Side-chain replacements in a minibinder against a MarR family regulator

The target was a MarR family transcriptional regulator from Bacillota.

Target sequence: MYSRGGIYHLMAKVSHKNFLYGFSILKKENLHPGQMPLLALLWKEEGLSQRELAKRLDIKPSTLNVMIGRLEKNGYIRKEHDPNDQRRSLIYFTAEGRTVCGKMKKKFSEFRDVIMDNFSEEEKEELCRLLQKFCDCLDEQMKQSELRKDKEGNDA

Starting binder sequence: GKIEEAISFFLENPVSPMVRYAAQQAILGYEVIETDDEDGEITLEEAEEQLEILLEPIRYYLDVVEDPNDIKLLKLLEEATEDLLEDVRRRQ

Here is the predicted structure of the unmutated complex.
């Protein structure tokens, strides 16, 4: 009973609440959470081919093609012919797509700022240190688990 | 149950990164919602809304993926989420 309010539950709850808030932002902009990995990648780098995008997202080209088609139909992205390879299309935002994604990115940034304004600089530094320590401990445990698995395999 | 079946499949089978992320959010969400429900920290109306939100990316990806592992995991998660929704709706 007492362990349900512990650190692991709180970490899960923070992640879950962040997901719920992100959904509310996306819904107001008529965007779907499933589109976010592709949109985030385009925001970082326009002009990638469908093949390059599929590789970076680690999905099949046919799956990416469906996702791109939906965004193109909504008027958010456009295809341009690759001047160096006539069989390739390069993917860019439209003016509307860039505007909508820019608004969305700004809303996410403003949300984070509002939340973090409730913390002192000392609290932010300590939180970062503790979360990093958590990551380091998990990395070490994964190394120990891999070493134990190797020994069990050798004994077989 | 269906949640345990989804978790077992997720741990034993490779899926695409996008499906992996959706599965992680769903499974993590089930734990948070069920714990808060048991503790009286969430209303049934709030639980219903949150479960409906978890279902959105699952259904979106089911409509676009072709990999058999992706499809299987997403269907298990859809069923698990729908069972939780049915329970929450019945209790209202």
């Amino acid at each position: 009973m007492y362990s349900r309010g512990g650190i692991y539950h709180l970490m899960a709850k923070v992640s879950h609440k962040n997901f719920l808030y992100g959904f509310s932002i996306l819904k107001k902009e008529n965007l779907h959470p499933g589109q976010m990995p592709l949109l985030a990648l385009l925001w970082k780098e326009e002009g990638l081919s469908q093949r390059e995008l599929a590789k970076r997202l680690d999905i099949k080209p046919s799956t990416l093609n469906v996702m791109i088609g939906r965004l193109e139909k909504n008027g958010y992205i456009r295809k341009e012919h690759d001047p160096n390879d006539q069989r390739r299309s390069l993917i860019y935002f439209t003016a509307e797509g860039r505007t909508v994604c820019g608004k969305m990115k700004k809303k996410f940034s403003e949300f984070r700022d509002v939340i973090m304004d409730n913390f002192s600089e000392e609290e932010k530094e300590e939180l970062c240190r503790l979360l990093q320590k958590f990551c380091d401990c998990l990395d070490e445990q994964m190394k120990q688990s891999e070493l134990r698995k190797d020994k069990e395999g050798n004994d077989a | 149950g269906k949640i345990e079946e989804a978790i077992s499949f997720f741990l034993e089978n490779p899926v695409s990164p996008m499906v992996r992320y959706a599965a992680q959010q769903a499974i993590l969400g089930y734990e948070v919602i069920e714990t808060d429900d048991e503790d009286g920290e969430i209303t049934l109306e709030e639980a219903e809304e949150q479960l409906e939100i978890l279902l959105e990316p699952i259904r979106y990806y089911l409509d676009v993926v072709e990999d058999p592992n992706d499809i299987k995991l997403l269907k298990l998660l859809e069923e698990a989420t729908e069972d939780l929704l049915e329970d929450v709706r019945r209790r209202q």

All structures and changes in binding described here were computed, and none was measured.

Where the binder's aspartate 39 was changed to tyrosine, predicted affinity was essentially preserved. This helix 2 residue went from grazing the target's Arg4 to resting against it, while binder Met18 lost contact with target Pro37. The starting design remained the reference, the best design so far and the basis for the next candidate.

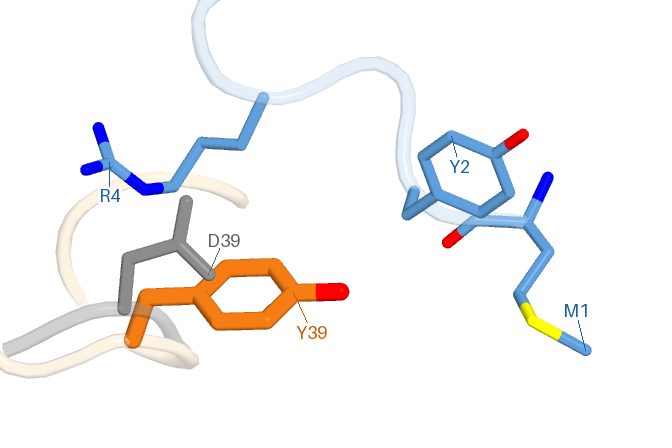
Aspartate 39 (gray) to tyrosine (orange), with the target's Met1, Tyr2 and Arg4 in blue. Only one of the repeated predictions is pictured each time, with dashes for its possible hydrogen bonds; some don't hold up in repeat predictions, and the text doesn't count them.

The binder was next modified through glycine 29 to asparagine and glutamate 66 to aspartate, and its predicted affinity rose. In helix 2, Gly29 had only brushed the target's His16, whereas Asn29 hydrogen-bonded to it and also met target Phe19. In a binder loop, Asp66 kept glutamate's hydrogen bond to target Ser62 and added a salt bridge to target Lys60. Either could have supplied the gain, and both were carried forward.

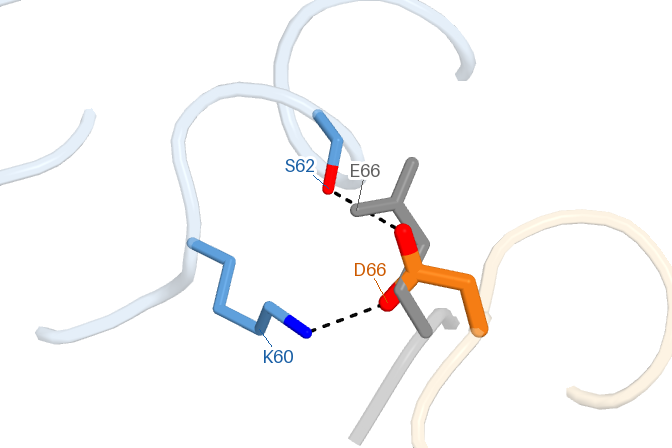
Glutamate 66 to aspartate, with the target's Lys60 and Ser62.

The predicted effect of leucine 28 to glutamine was weaker binding. Leu28, in the binder's helix 2, had lain against the target's Ala12, Ser15 and His16. Glutamine kept Ala12 and hydrogen-bonded to Ser15, but left His16, and binder Gln25 lost its own bond to that serine. Nonpolar packing was apparently sacrificed merely to exchange hydrogen bonds, and leucine stayed.

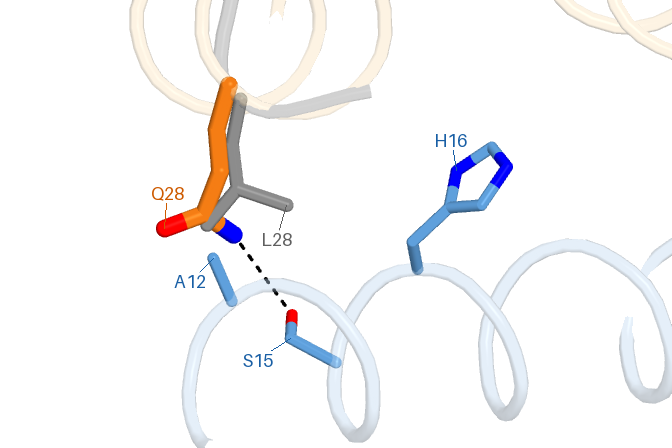
Leucine 28 to glutamine, with the target's Ala12, Ser15 and His16.

Carrying glutamine 25 to serine and asparagine 29 to tryptophan, the modelled complex appeared far less stable than the reference. The short serine lost the hydrogen bond to target Ser15. Tryptophan touched the target's His16, Phe19 and Leu20 but gave up the bond to His16. Binder Leu28 also lost part of its packing, perhaps crowded by the large ring. Neither replacement was kept.

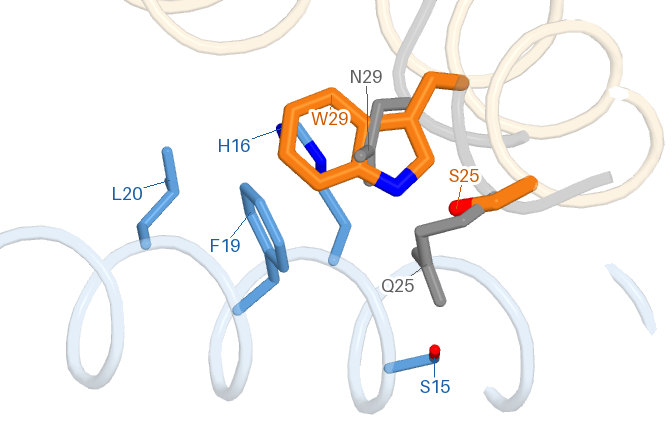
Asparagine 29 to tryptophan and glutamine 25 to serine, with the target's Ser15, His16, Phe19 and Leu20.

Leucine 28 to tyrosine and valine 32 to alanine were evaluated together, giving a much looser predicted binder than the reference. Of leucine's contacts, tyrosine retained only a glancing one with target Ala12. One turn along, alanine reached target His16 but lost valine's contacts with Ala12 and Lys13. This patch seemed to suit medium-sized side chains, and the pair was dropped.

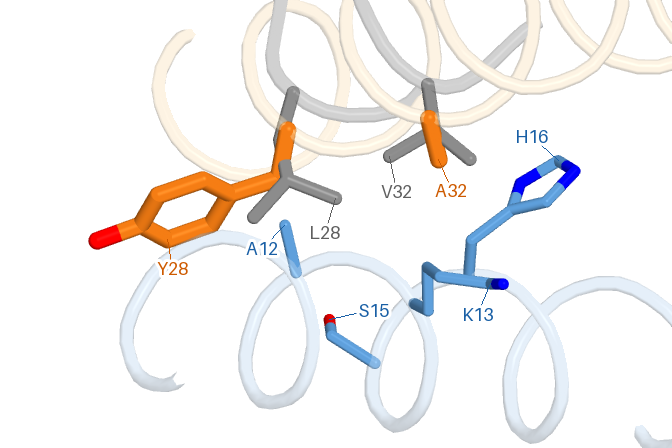
Valine 32 to alanine and leucine 28 to tyrosine, with the target's Ala12, Lys13, Ser15 and His16.

Aspartate 39 to asparagine, compared with the reference, was predicted to preserve affinity. In this reference, binder Asp39 formed a salt bridge with target Arg4, which the neutral amide lost. Salt bridges appeared from binder Glu41 and Asp67 to target Lys13 and Lys60, respectively, and may have compensated. The reference stood.

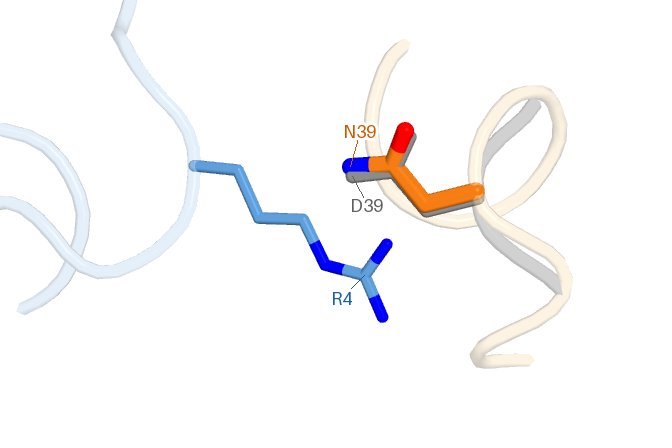
Aspartate 39 to asparagine, with the target's Arg4.

Where tyrosine 21 was changed to arginine, the binder's computed affinity climbed. Neither side chain at this helix 2 position made lasting contact with the target. Elsewhere, binder Gln25 gained target Phe19 and binder Val32 and Asp36 reached target His9, while binder Asn29 and Ile53 lost some packing. These mixed shifts did not clearly explain the gain. The candidate became the reference.

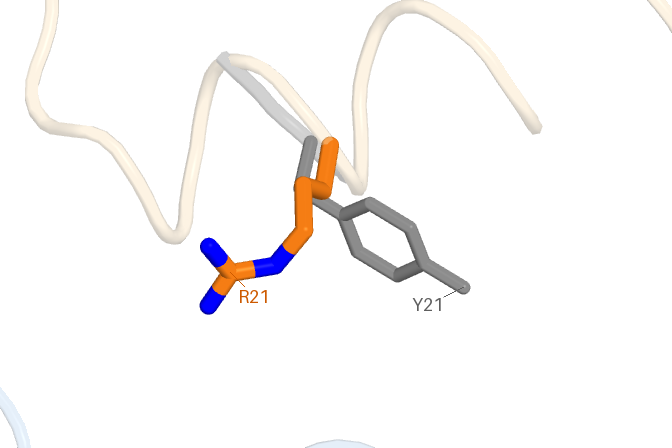
Tyrosine 21 to arginine, with no target residue near enough to draw.

Through glutamine 50 to tryptophan and proline 57 to leucine, the binder was modified in helix 3, and its predicted affinity fell sharply. Tryptophan kept a hydrogen bond to target His16 but left Leu20. Proline had fitted against the target's Phe19, Phe23 and His32, an area that leucine only skimmed. The whole binder shifted, possibly to accommodate the added bulk. Neither replacement could be blamed alone, and both were discarded.

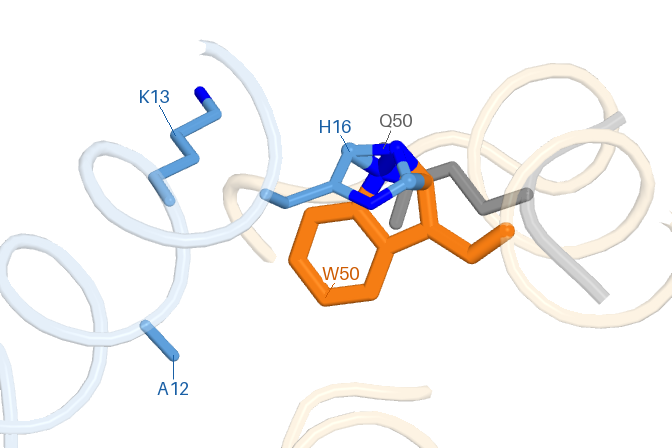
Glutamine 50 to tryptophan, with the old binder laid onto the new pose beside the target's Ala12, Lys13 and His16.

The predicted effect of glutamine 25 to glutamate with glutamate 56 to aspartate was that binding stayed about the same. Binder Glu25 had less contact with target Phe19 than glutamine had. In helix 3, Asp56 stayed against target Phe23 but traded a salt bridge with target Lys27 for a hydrogen bond to target His32. Gains and losses plausibly balanced, and the reference was unchanged.

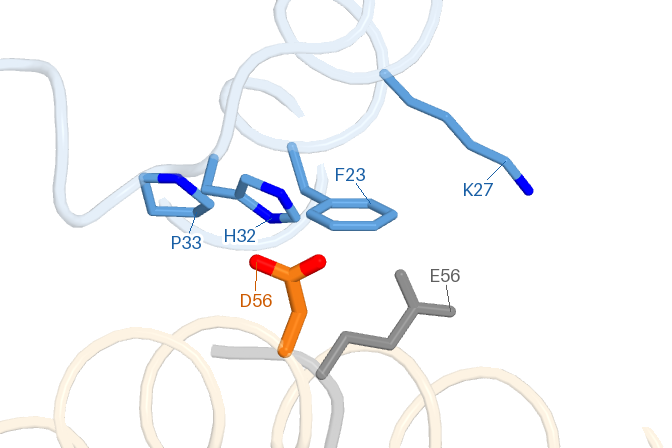
Glutamate 56 to aspartate, with the target's Phe23, Lys27, His32 and Pro33.

When tyrosine 60 to arginine was evaluated, the result was a looser predicted binder than the reference. The helix 3 tyrosine had rested on the target's His32, Gln35 and Arg70. Arginine packed only against His32 and brought a positive charge close to Arg70. Lost packing and repulsion probably both mattered, and tyrosine was retained.

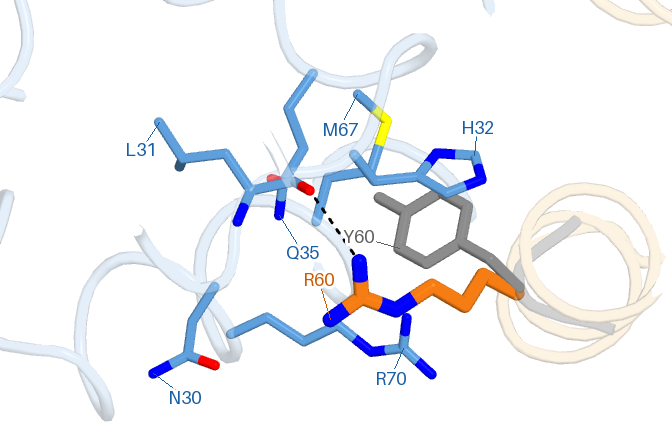
Tyrosine 60 to arginine, with target residues including His32, Gln35 and Arg70.

Asparagine 29 to alanine with tyrosine 60 to aspartate was predicted to reduce affinity relative to the reference. Alanine still touched target His16 but lost the hydrogen bond. Aspartate kept only target His32 and, despite its negative charge, formed no salt bridge with target Arg70. This suggested that charge could not substitute for the ring, although alanine may have shared the cost. Neither was adopted.

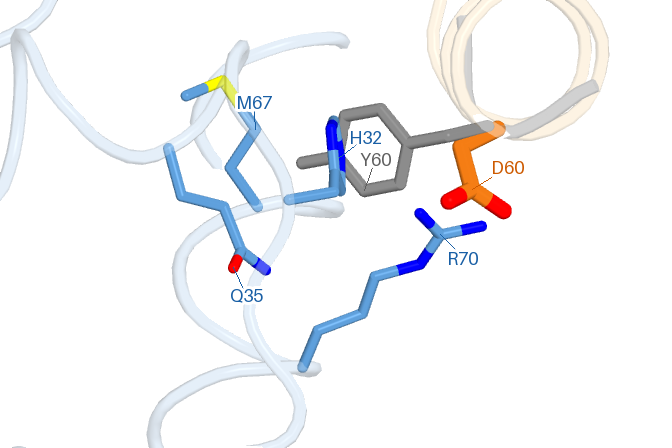
Tyrosine 60 to aspartate, with the target's His32, Gln35, Met67 and Arg70.

Where leucine 54 was changed to valine, predicted affinity was about the same. The smaller helix 3 side chain kept target Phe19 and lost Leu20, while binder Glu31 and Asp39 picked up target Met1 and Arg4. The lost contact seemed dispensable or compensated, and the reference kept leucine.

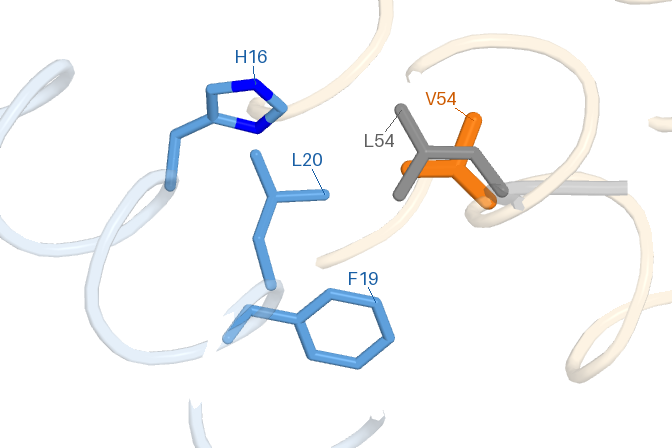
Leucine 54 to valine, with the target's His16, Phe19 and Leu20.

The binder was then modified through glutamate 56 to lysine and tyrosine 60 to asparagine, and its computed affinity fell steeply. Lysine stayed against target Phe23 but turned the salt bridge with target Lys27 into a meeting of like charges. Asparagine hydrogen-bonded to target His32 but lost Gln35 and Arg70. Repulsion probably compounded the lost packing, and the candidate was set aside.

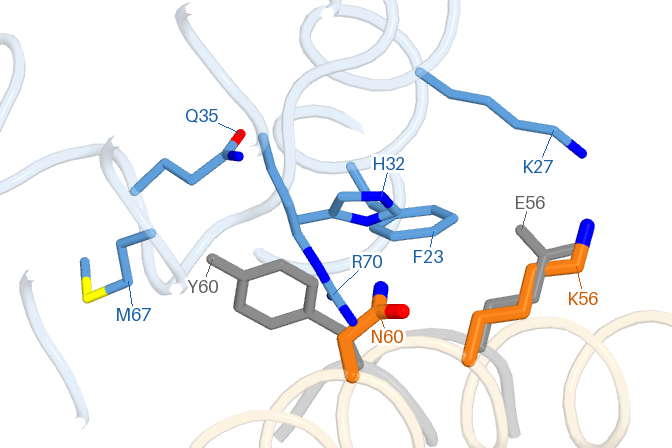
Tyrosine 60 to asparagine and glutamate 56 to lysine, with target residues including Phe23, Lys27, His32 and Arg70.

The predicted effect of proline 57 to tyrosine was stronger binding. Tyrosine kept proline's contacts with the target's Phe19, Phe23 and His32, extended to Pro33, and added a backbone hydrogen bond with His32. A flat ring may have suited this ring-rich surface better than the branched leucine tried earlier. Removing proline may also have eased strain in helix 3. This candidate became the reference.

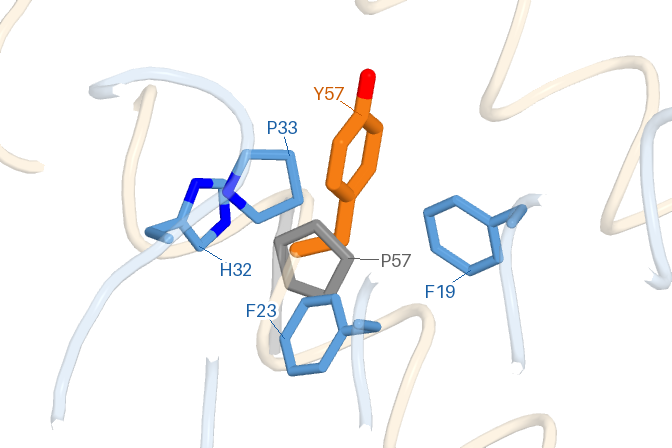
Proline 57 to tyrosine, with the target's Phe19, Phe23, His32 and Pro33.

Carrying asparagine 29 to glycine and valine 64 to isoleucine, the modelled complex appeared about as stable as the reference. In helix 3, isoleucine reproduced valine's contacts with the target's Thr63, Val66 and Met67. Glycine lost the hydrogen bond to target His16 and the contact with Phe19. This hinted that binder Asp66 had driven the earlier paired gain, though no candidate isolated it. The reference stood.

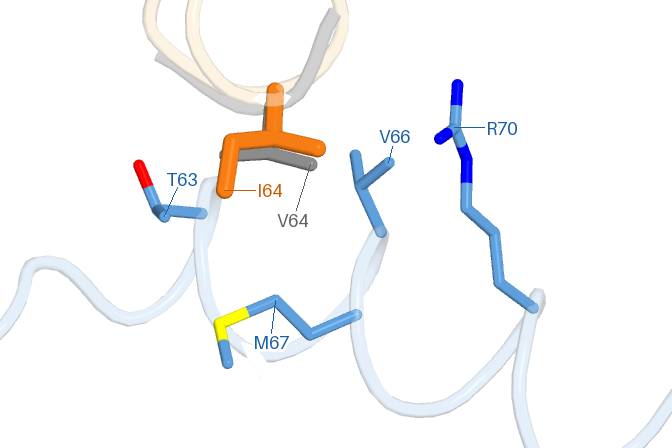
Valine 64 to isoleucine, with the target's Thr63, Val66, Met67 and Arg70.

Valine 32 to glutamine was evaluated, and the candidate was predicted to bind about as tightly as the reference. Glutamine lost target Ala12 but still lay against Lys13 and His16, so a polar side chain with enough reach seemed acceptable. Valine was kept.

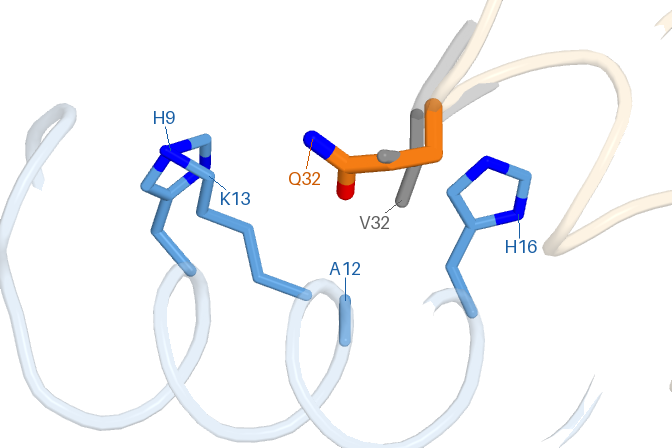
Valine 32 to glutamine, with the target's His9, Ala12, Lys13 and His16.

Aspartate 39 to asparagine, compared with the current reference, was predicted to preserve affinity. Here neither side chain engaged the target consistently. Binder Glu41 gained a salt bridge with target Lys13, and binder Gln25 lost its bond to target Ser15. The replacement was not carried forward.

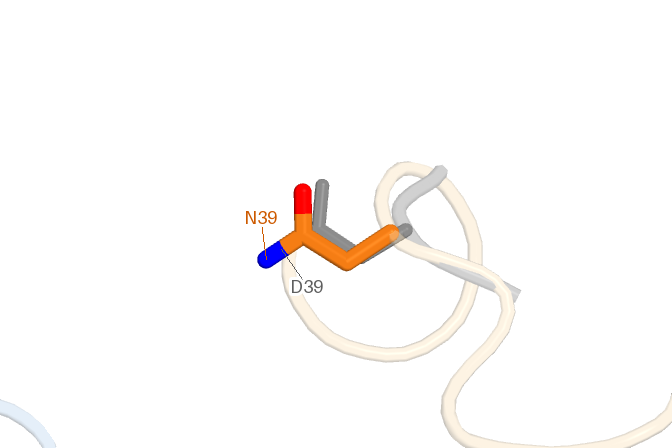
Aspartate 39 to asparagine, with no target residue near enough to draw.

The best design overall combined tyrosine 21 to arginine, glycine 29 to asparagine, proline 57 to tyrosine and glutamate 66 to aspartate. It was predicted to bind far better than the start, with a confidently modelled interface.

Final binder sequence: GKIEEAISFFLENPVSPMVRRAAQQAILNYEVIETDDEDGEITLEEAEEQLEILLEYIRYYLDVVDDPNDIKLLKLLEEATEDLLEDVRRRQ

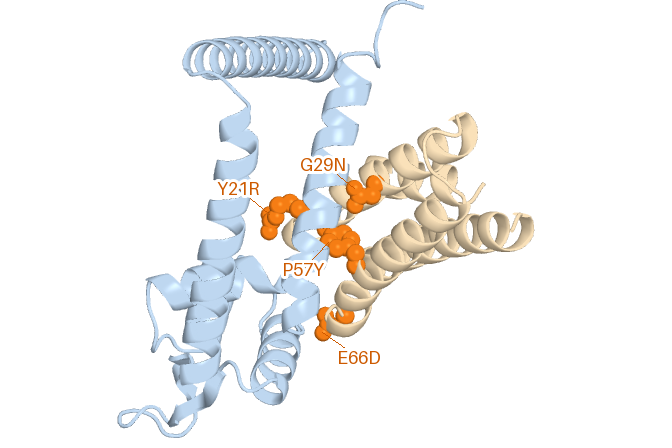
The final complex, with the target pale blue, the binder pale orange and side chains that differ from the start as orange spheres.

In the binder's helix 2, the predictions favored moderate side chains against the target's Ala12 to Phe19: leucine at 28 and valine or glutamine at 32. Hydrogen bonds from binder Gln25 and Asn29 appeared dispensable, position 39 was tolerant, and arginine at 21 was favored without direct contact. In helix 3, they favored tyrosines at 57 and 60 around target His32, an acidic residue at 56 near target Lys27, and branched nonpolar residues at 54 and 64. The following loop appeared well served by aspartate at 66, facing target Lys60 and Ser62.

The predictions disfavored glutamine at binder position 28, loss of the ring at 60, and positive charges beside the target's Lys27 or Arg70. On the evidence of paired replacements only, they also argued against tyrosine at binder position 28, tryptophan at 29 or 50, leucine at 57, and very short side chains at 25 or 32.